Tuning a nanobody against a RelE family toxin

A leucine on a loop of the target, right beside an aspartate, is the most distinctive residue of this site, with nanobody side chains gathered around it. Next to that loop lies a run of strands that mixes hydrophobic and charged residues. The target is a type II toxin-antitoxin system RelE family toxin from an uncultured Tessaracoccus species. Every structure and outcome here is a computational prediction, and none comes from an assay.

Target sequence: MAWTIEFTTKAAKAFRKLDKPVQRRIATFLRDVADGEPRRKGKPLKADLAGLWRWPVGDWRVVANLEDDVLLILVVDVDHRSRVYTQ

Starting nanobody sequence: EVQLQASGGGFVQPGGSLRLSCAASGATDDVSIMGWFRQAPGKEREFVSAIIWDSGRYHYYADSVKGRFTISRDNSKNTVYLQMNSLRAEDTATYYCAWLEVSVRRGVYEYWGQGTQVTVSS

Predicted structure:
Amino acid sequence: MAWTIEFTTKAAKAFRKLDKPVQRRIATFLRDVADGEPRRKGKPLKADLAGLWRWPVGDWRVVANLEDDVLLILVVDVDHRSRVYTQ
Amino acid sequence: EVQLQASGGGFVQPGGSLRLSCAASGATDDVSIMGWFRQAPGKEREFVSAIIWDSGRYHYYADSVKGRFTISRDNSKNTVYLQMNSLRAEDTATYYCAWLEVSVRRGVYEYWGQGTQVTVSS
């Protein structure tokens, strides 16, 4: 069960601003969850319109919309955990 | 704070068409997901369609409306549209638009518009 990873325009811009080691770490993490069960790690964010999921990757957080019907992980934002996201 | 204005509802005969609009003001640069729900009398609110704002590439439909409804957006007006074709009596409902903003830094915010009534009747 392999998921496709894509980035929104905004998330891609945020990702490209990260130091390259951080980019590699996040990309490796995303490939790992895409090969298996994306919800095995991380936690849900409650929203009626979307299946939002958040993962920790070191000091960074990745939020994505998970689309089970088409097996898509759509990354919507990436940022540093010191700017804590609270629902 | 995002404020939503939904419009375009009305009376239409079976087989007819309507186009709903949902205009947003106060939206930020955060990634946004917009969509439509509907609620008929005596039923729970159900998902209709959604679109990922910043790319417009990803759009989703409930099975009951696939092939008949099309969601789209106009970036220049912060407006999402629902083109409803081949309307049936079962599509009669109040249609609500919703706007979701997602940010690691600021969190998740979901905003709802006022409903617009769609009535499909002979």

Numbering is sequential along each chain, with no antibody scheme. That leucine is the target's Leu49, met by the nanobody's Phe37, Ala98 and Leu100, while framework Arg45 pairs with the neighbouring target Asp48. CDR2 covers the target's Glu6, Leu72 and Leu74, and CDR3 reaches the strand running from Val76 to Asp79. Each trial modifies the best design so far. Substitutions are always in the nanobody, and the residues they touch are the target's.

Trial 1 is Val31→Asn/Asp54→Tyr. In CDR1, Val31 rests against Lys10 and Val76, while Asp54 in CDR2 lies along Thr8 and Thr9 and hydrogen bonds to the backbone of Thr9 and Lys10. The variant is a poorer predicted binder, with no reliable placement on the target. Asn makes a hydrophobic contact polar, and Tyr is a bulky replacement for a compact hydrogen bond acceptor, so either could be responsible.

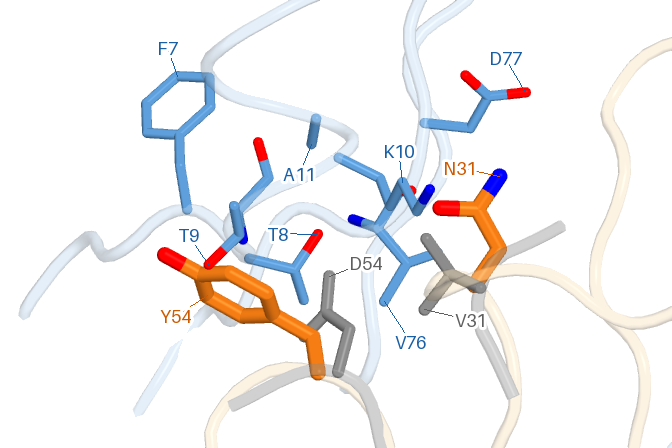
Val31→Asn/Asp54→Tyr overlaid on the earlier pose, with old side chains gray, new ones orange and target residues, including Thr9, Lys10 and Val76, blue. Here and below, any dashes link polar atoms that lie close in one sampled model; the text goes by what most predictions agree on, which may be fewer bonds.

Trial 2, Ile33→Phe/Asp54→Leu, alters a CDR1 residue that only grazes Leu49 and Ala50, along with the same backbone-binding aspartate. The pair is predicted to diminish binding, and the docking is again uncertain. A leucine side chain cannot hydrogen bond, which may matter at 54, but crowding by Phe33 is also possible.

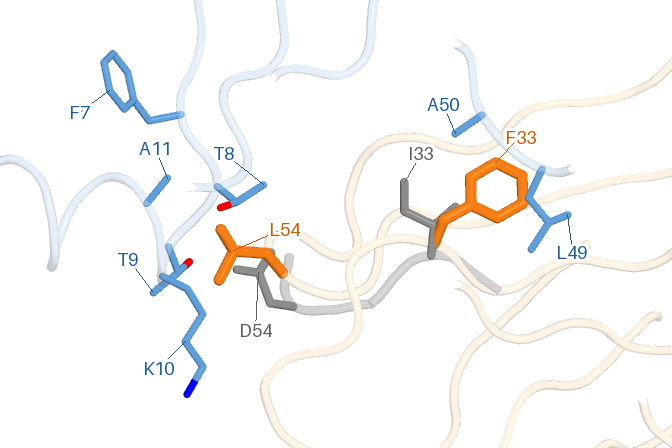
Ile33→Phe/Asp54→Leu overlaid on the earlier pose, near target Thr9, Lys10, Leu49 and Ala50.

Trial 3 makes Tyr58→Asp/Gly107→Gln. Tyr58 in CDR2 hydrogen bonds to Glu6 and leans on Leu72 and Leu74, whereas Gly107 in CDR3 has no lasting contact. This is predicted to be strongly deleterious, and no trustworthy complex emerges. Asp58 would remove the ring from the leucines and put a negative charge by Glu6, a plausible cause, though the loop may also need its glycine.

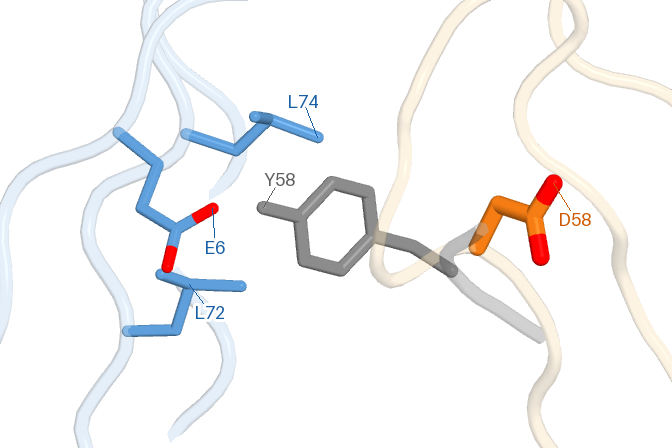
Tyr58→Asp overlaid on the earlier pose, beside target Glu6, Leu72 and Leu74.

Trial 4 tries Ile52→Phe/Val108→Thr. Ile52 in CDR2 touches Leu74, and Val108 in CDR3 sits against the target's Leu45 and Leu52. The result is a better predicted binder and becomes the best design so far. Phe52 spans Asn65, Leu74 and Val76, while Thr108 only brushes the two leucines and Lys46. The nanobody's Asp30 also gains a salt bridge with Lys10. Wider coverage of the strands by the ring is an appealing explanation, but neither substitution is tested alone.

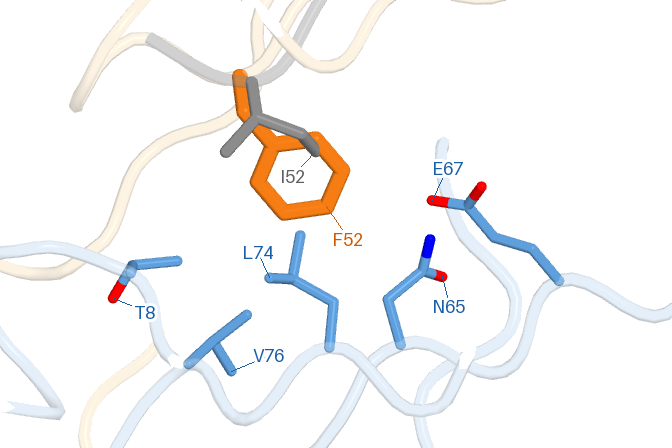
Ile52→Phe with target Asn65, Leu74 and Val76.

Trial 5 is the single substitution Arg105→Thr in CDR3. The arginine forms a salt bridge with Asp79 in the starting design, but now just skims Asp77, Asp79 and Ser82. Replacing it is predicted to diminish binding. Thr105 does settle against Asp79 and Arg83, so closer contact does not explain the result. Perhaps a positive charge near the two aspartates helps even without a fixed pairing.

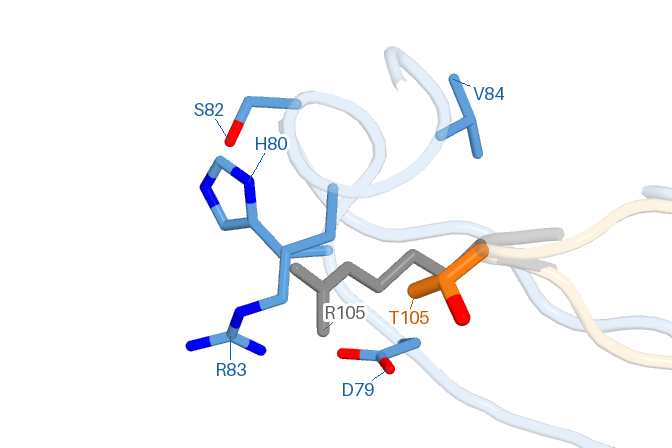
Arg105→Thr near target Asp79, Ser82 and Arg83.

Trial 6 combines Val104→Trp/Arg105→His. Next to the loosely held arginine, Val104 nestles among Arg61, Asp77, Val78 and Asp79, and its backbone hydrogen bonds to Asp77. The variant is a much poorer predicted binder, without a dependable binding mode. Trp may be too big for the valine's niche, and His gives up most of the positive charge at 105.

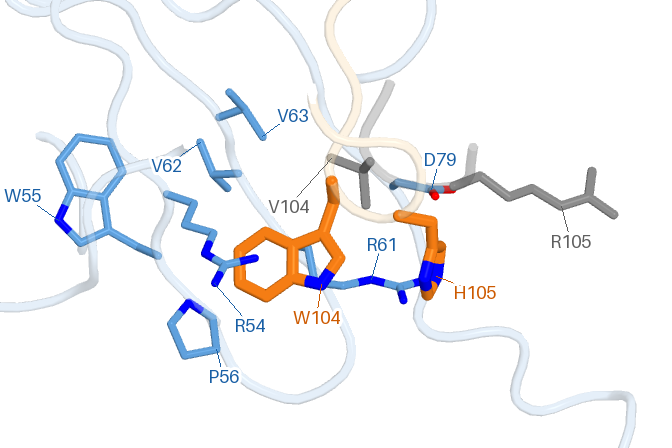
Val104→Trp/Arg105→His near target Arg54, Arg61, Val63 and Asp79.

Trial 7 changes that valine alone, with its side-chain contacts and its backbone bond to Asp77, through Val104→Pro. It is predicted to diminish binding sharply, and the nanobody can no longer be placed with confidence. Proline is close to valine in size but has no backbone NH and restricts the chain's shape. The likely problem is that the loop cannot lie against the target strand as before.

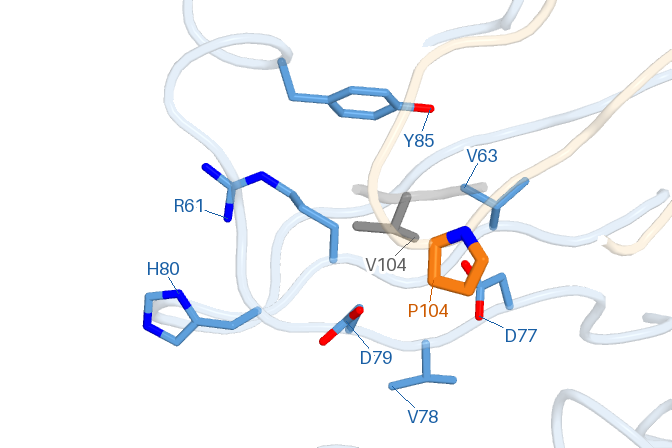
Val104→Pro overlaid on the earlier pose, among target Arg61, Asp77, Val78 and Asp79.

Trial 8 brings Gly35→Ala/Arg57→Gly/Arg105→Leu. Gly35, at the end of CDR1, lightly touches Leu49, Arg57 in CDR2 forms a salt bridge with Glu6, and Arg105 hovers by Asp77 and Asp79. The set is predicted to be highly deleterious, leaving the arrangement unresolved. Removing both arginines from acidic surroundings could account for that, as could the added methyl group near Leu49.

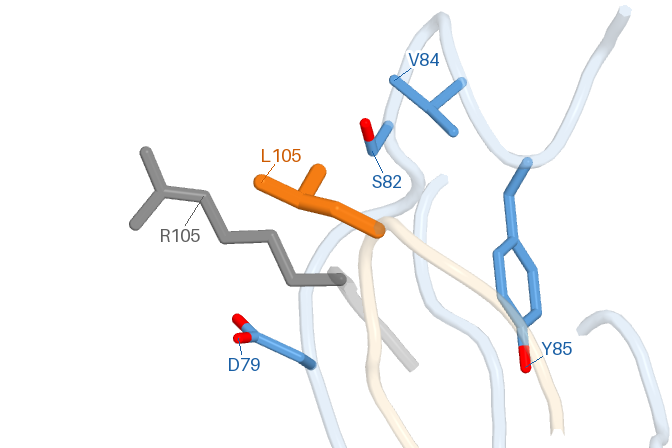
Arg105→Leu overlaid on the earlier pose, near target Asp79, Ser82 and Val84.

Trial 9, Phe52→Leu/Val104→Pro, replaces the ring over Asn65, Leu74 and Val76 and the valine whose backbone bonds to Asp77. A far poorer predicted binder results, with no credible docking. Pro104 does comparable damage by itself, so this says little about Leu52 in the nanobody.

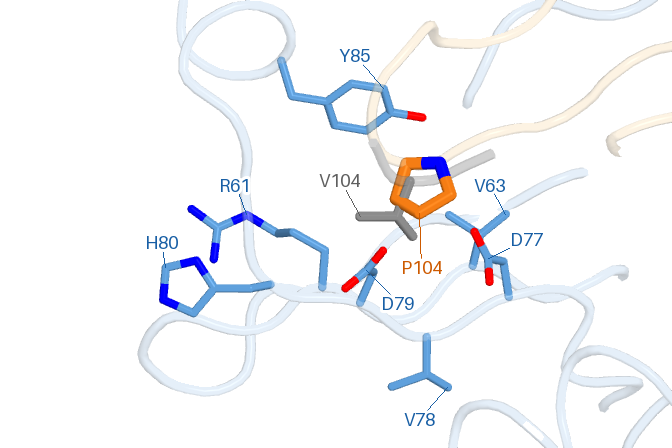
Val104→Pro overlaid on the earlier pose, by target Arg61 and Asp77 to Asp79.

Trial 10 is Tyr109→Lys, at a CDR3 position with no persistent target contact. The substitution is predicted to be beneficial and is carried forward. Lys109 makes no persistent contact either, so the contacts offer no explanation. An effect on loop shape or overall charge is conceivable, but only a guess.

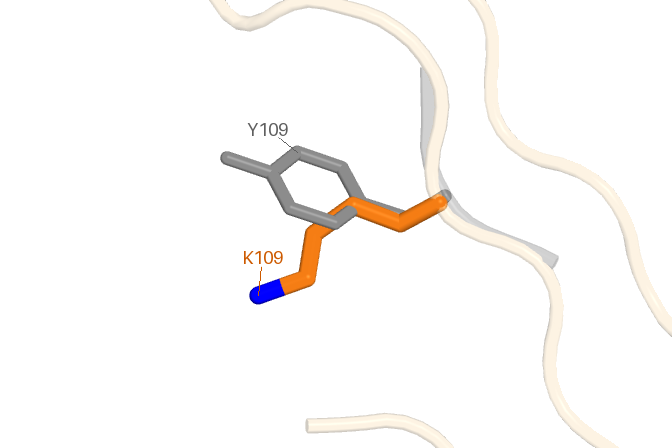
Tyr109→Lys, with no target residue close enough to be drawn.

Trial 11 makes Asp54→Gln/Arg57→His/Glu110→Asn. Asp54 hydrogen bonds to the backbone of Lys10, and Arg57 pairs with Glu6. Glu110 in CDR3 bonds to the backbone of Asp48 and Leu49, despite sitting near the like charge of Asp48. Together they are predicted to diminish binding greatly, and the model finds no convincing pose. Any relief of repulsion at 110 is presumably outweighed by disturbing several polar contacts at once.

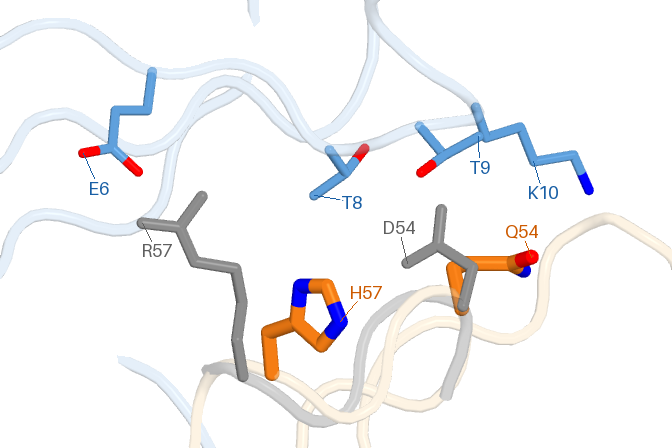
Asp54→Gln/Arg57→His overlaid on the earlier pose, near target Glu6, Thr9 and Lys10.

Trial 12 tries Asp30→Tyr/Gly35→Leu/Leu100→Ile. Asp30 in CDR1 now has only a glancing contact with Lys10, Gly35 has one with Leu49, and Leu100 in CDR3 presses against Ala47 and Leu49. This variant is a much poorer predicted binder, and its placement is unreliable. Two of the substitutions reshape the surface that receives Leu49, so crowding there is a reasonable suspicion, though Tyr30 cannot be excluded.

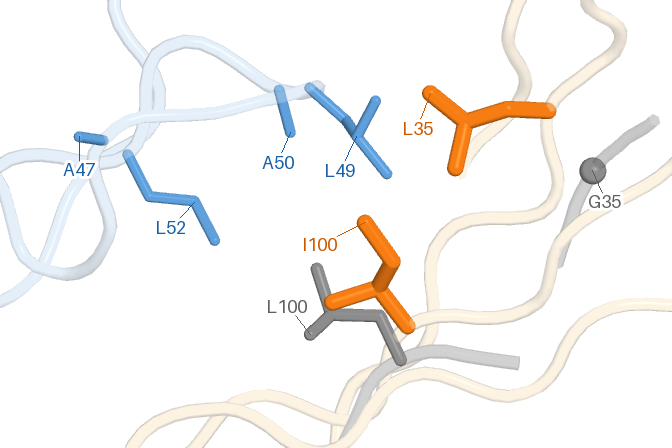
Gly35→Leu/Leu100→Ile around target Ala47, Leu49, Ala50 and Leu52.

Trial 13 is Ser103→Gly, at a CDR3 residue that makes slight contact with Asp77. It is predicted to be strongly deleterious. Gly103 keeps that faint contact, and the differences appear elsewhere. The nanobody's Phe52 loses a contact with Thr8, Val102 loses Val63, and Asp63 comes near the like-charged target Asp69, although Thr108 gains a hydrogen bond to the Lys46 backbone. Glycine may loosen the loop that positions its neighbours, but these shifts do not clearly explain so large an effect.

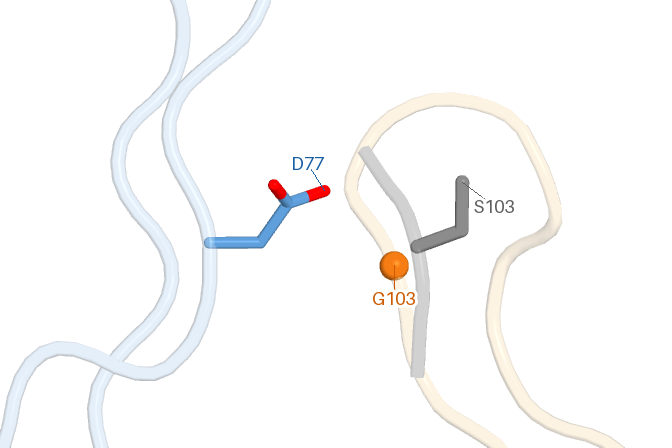
Ser103→Gly beside target Asp77.

Trial 14 joins Phe52→Ile/Arg57→Lys/Val104→Pro. Phe52 covers Thr8, Asn65, Leu74 and Val76, Arg57 pairs with Glu6, and Val104 lies along Asp77 to Asp79. The outcome is a far poorer predicted binder with no well-defined complex. Pro104 is probably sufficient once more, which leaves open whether lysine could serve at 57.

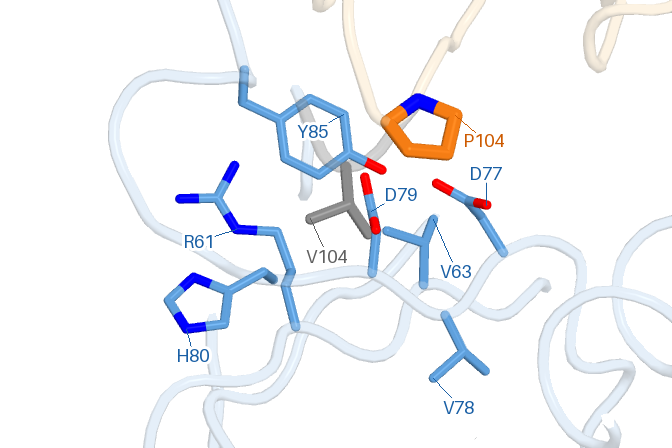
Val104→Pro with target Arg61, Asp77, Val78 and Asp79.

Trial 15 tests Gly35→His, where the glycine sits at the fringe of Leu49. This is predicted to diminish binding severely. His35 does make contact with Leu49, but the whole nanobody shifts: Phe37 loses Asp48, Ala98 loses Leu49, and Asp54 loses its bond to the Lys10 backbone. The glycine apparently leaves space that the target's leucine needs, a reading that also fits the combinations containing Ala35 and Leu35.

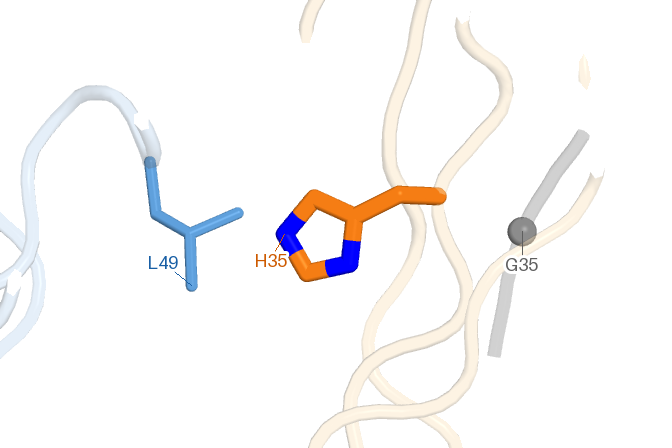
Gly35→His beside target Leu49.

Trial 16 makes Asp30→Phe/Val31→Pro/Phe52→Trp. Asp30 grazes Lys10, Val31 rests on Lys10 and Val76, and Phe52 covers Thr8, Asn65, Leu74 and Val76. The combination is predicted to boost binding and is kept. Phe30 remains peripheral, Pro31 adds Asp77 to the valine's contacts, and Trp52 trades Thr8 for the target's Leu52. Nearby, the nanobody's Asp29 gains a salt bridge with Lys10, Asp54 closes against Lys10 and Ser55 meets Thr8. Meanwhile Val102 loses Val76, and Glu110 loses its bond to the Leu49 backbone. The larger ring may fill the hydrophobic patch better while proline steadies CDR1, but their contributions cannot be separated.

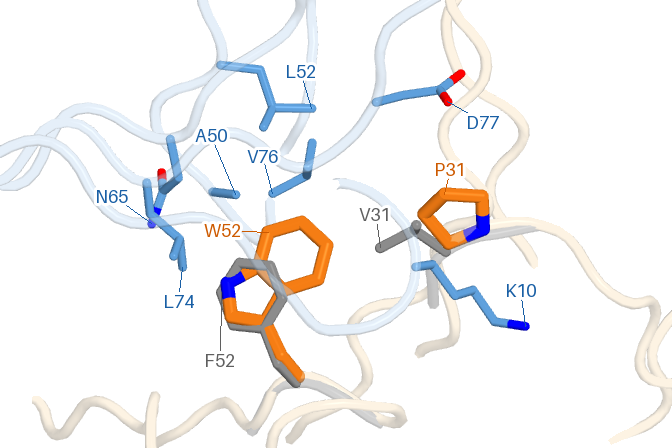
Val31→Pro/Phe52→Trp with target Lys10, Leu52, Asn65, Leu74, Val76 and Asp77.

That design is the best overall. It carries Asp30→Phe/Val31→Pro/Ile52→Trp/Val108→Thr/Tyr109→Lys and is a far better predicted binder than the start, with a confidently modelled interface.

Final nanobody sequence: EVQLQASGGGFVQPGGSLRLSCAASGATDFPSIMGWFRQAPGKEREFVSAIWWDSGRYHYYADSVKGRFTISRDNSKNTVYLQMNSLRAEDTATYYCAWLEVSVRRGTKEYWGQGTQVTVSS

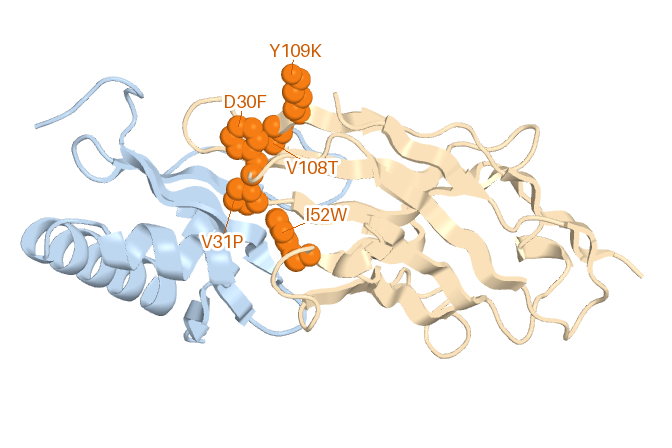
The whole final complex, with the target pale blue, the nanobody pale orange and side chains that differ from the start as orange spheres.

So what does this target want? The predictions favor a hydrophobic cradle for its Leu49, built from the nanobody's Phe37, Ala98 and Leu100, with Gly35 leaving room. Over the target's Leu52, Leu74 and Val76 they favor a large aromatic at nanobody position 52, although that gain always comes with other substitutions. In CDR3 they favor Ser103 and a compact Val104 whose backbone can bond to Asp77, followed by Arg105 near Asp79.

Around the edge, the favored designs keep Arg45 for the target's Asp48, Arg57 and Tyr58 for Glu6, and Asp54 for the backbone at Thr9 and Lys10. Position 45 is untested, and the others are changed only in combinations, so that advice is less certain. Lys109 is favored for reasons the contacts do not reveal. The clearest things to avoid, each predicted to diminish binding on its own, are a bulky histidine at 35, glycine at 103, proline at 104 and threonine in place of the arginine at 105.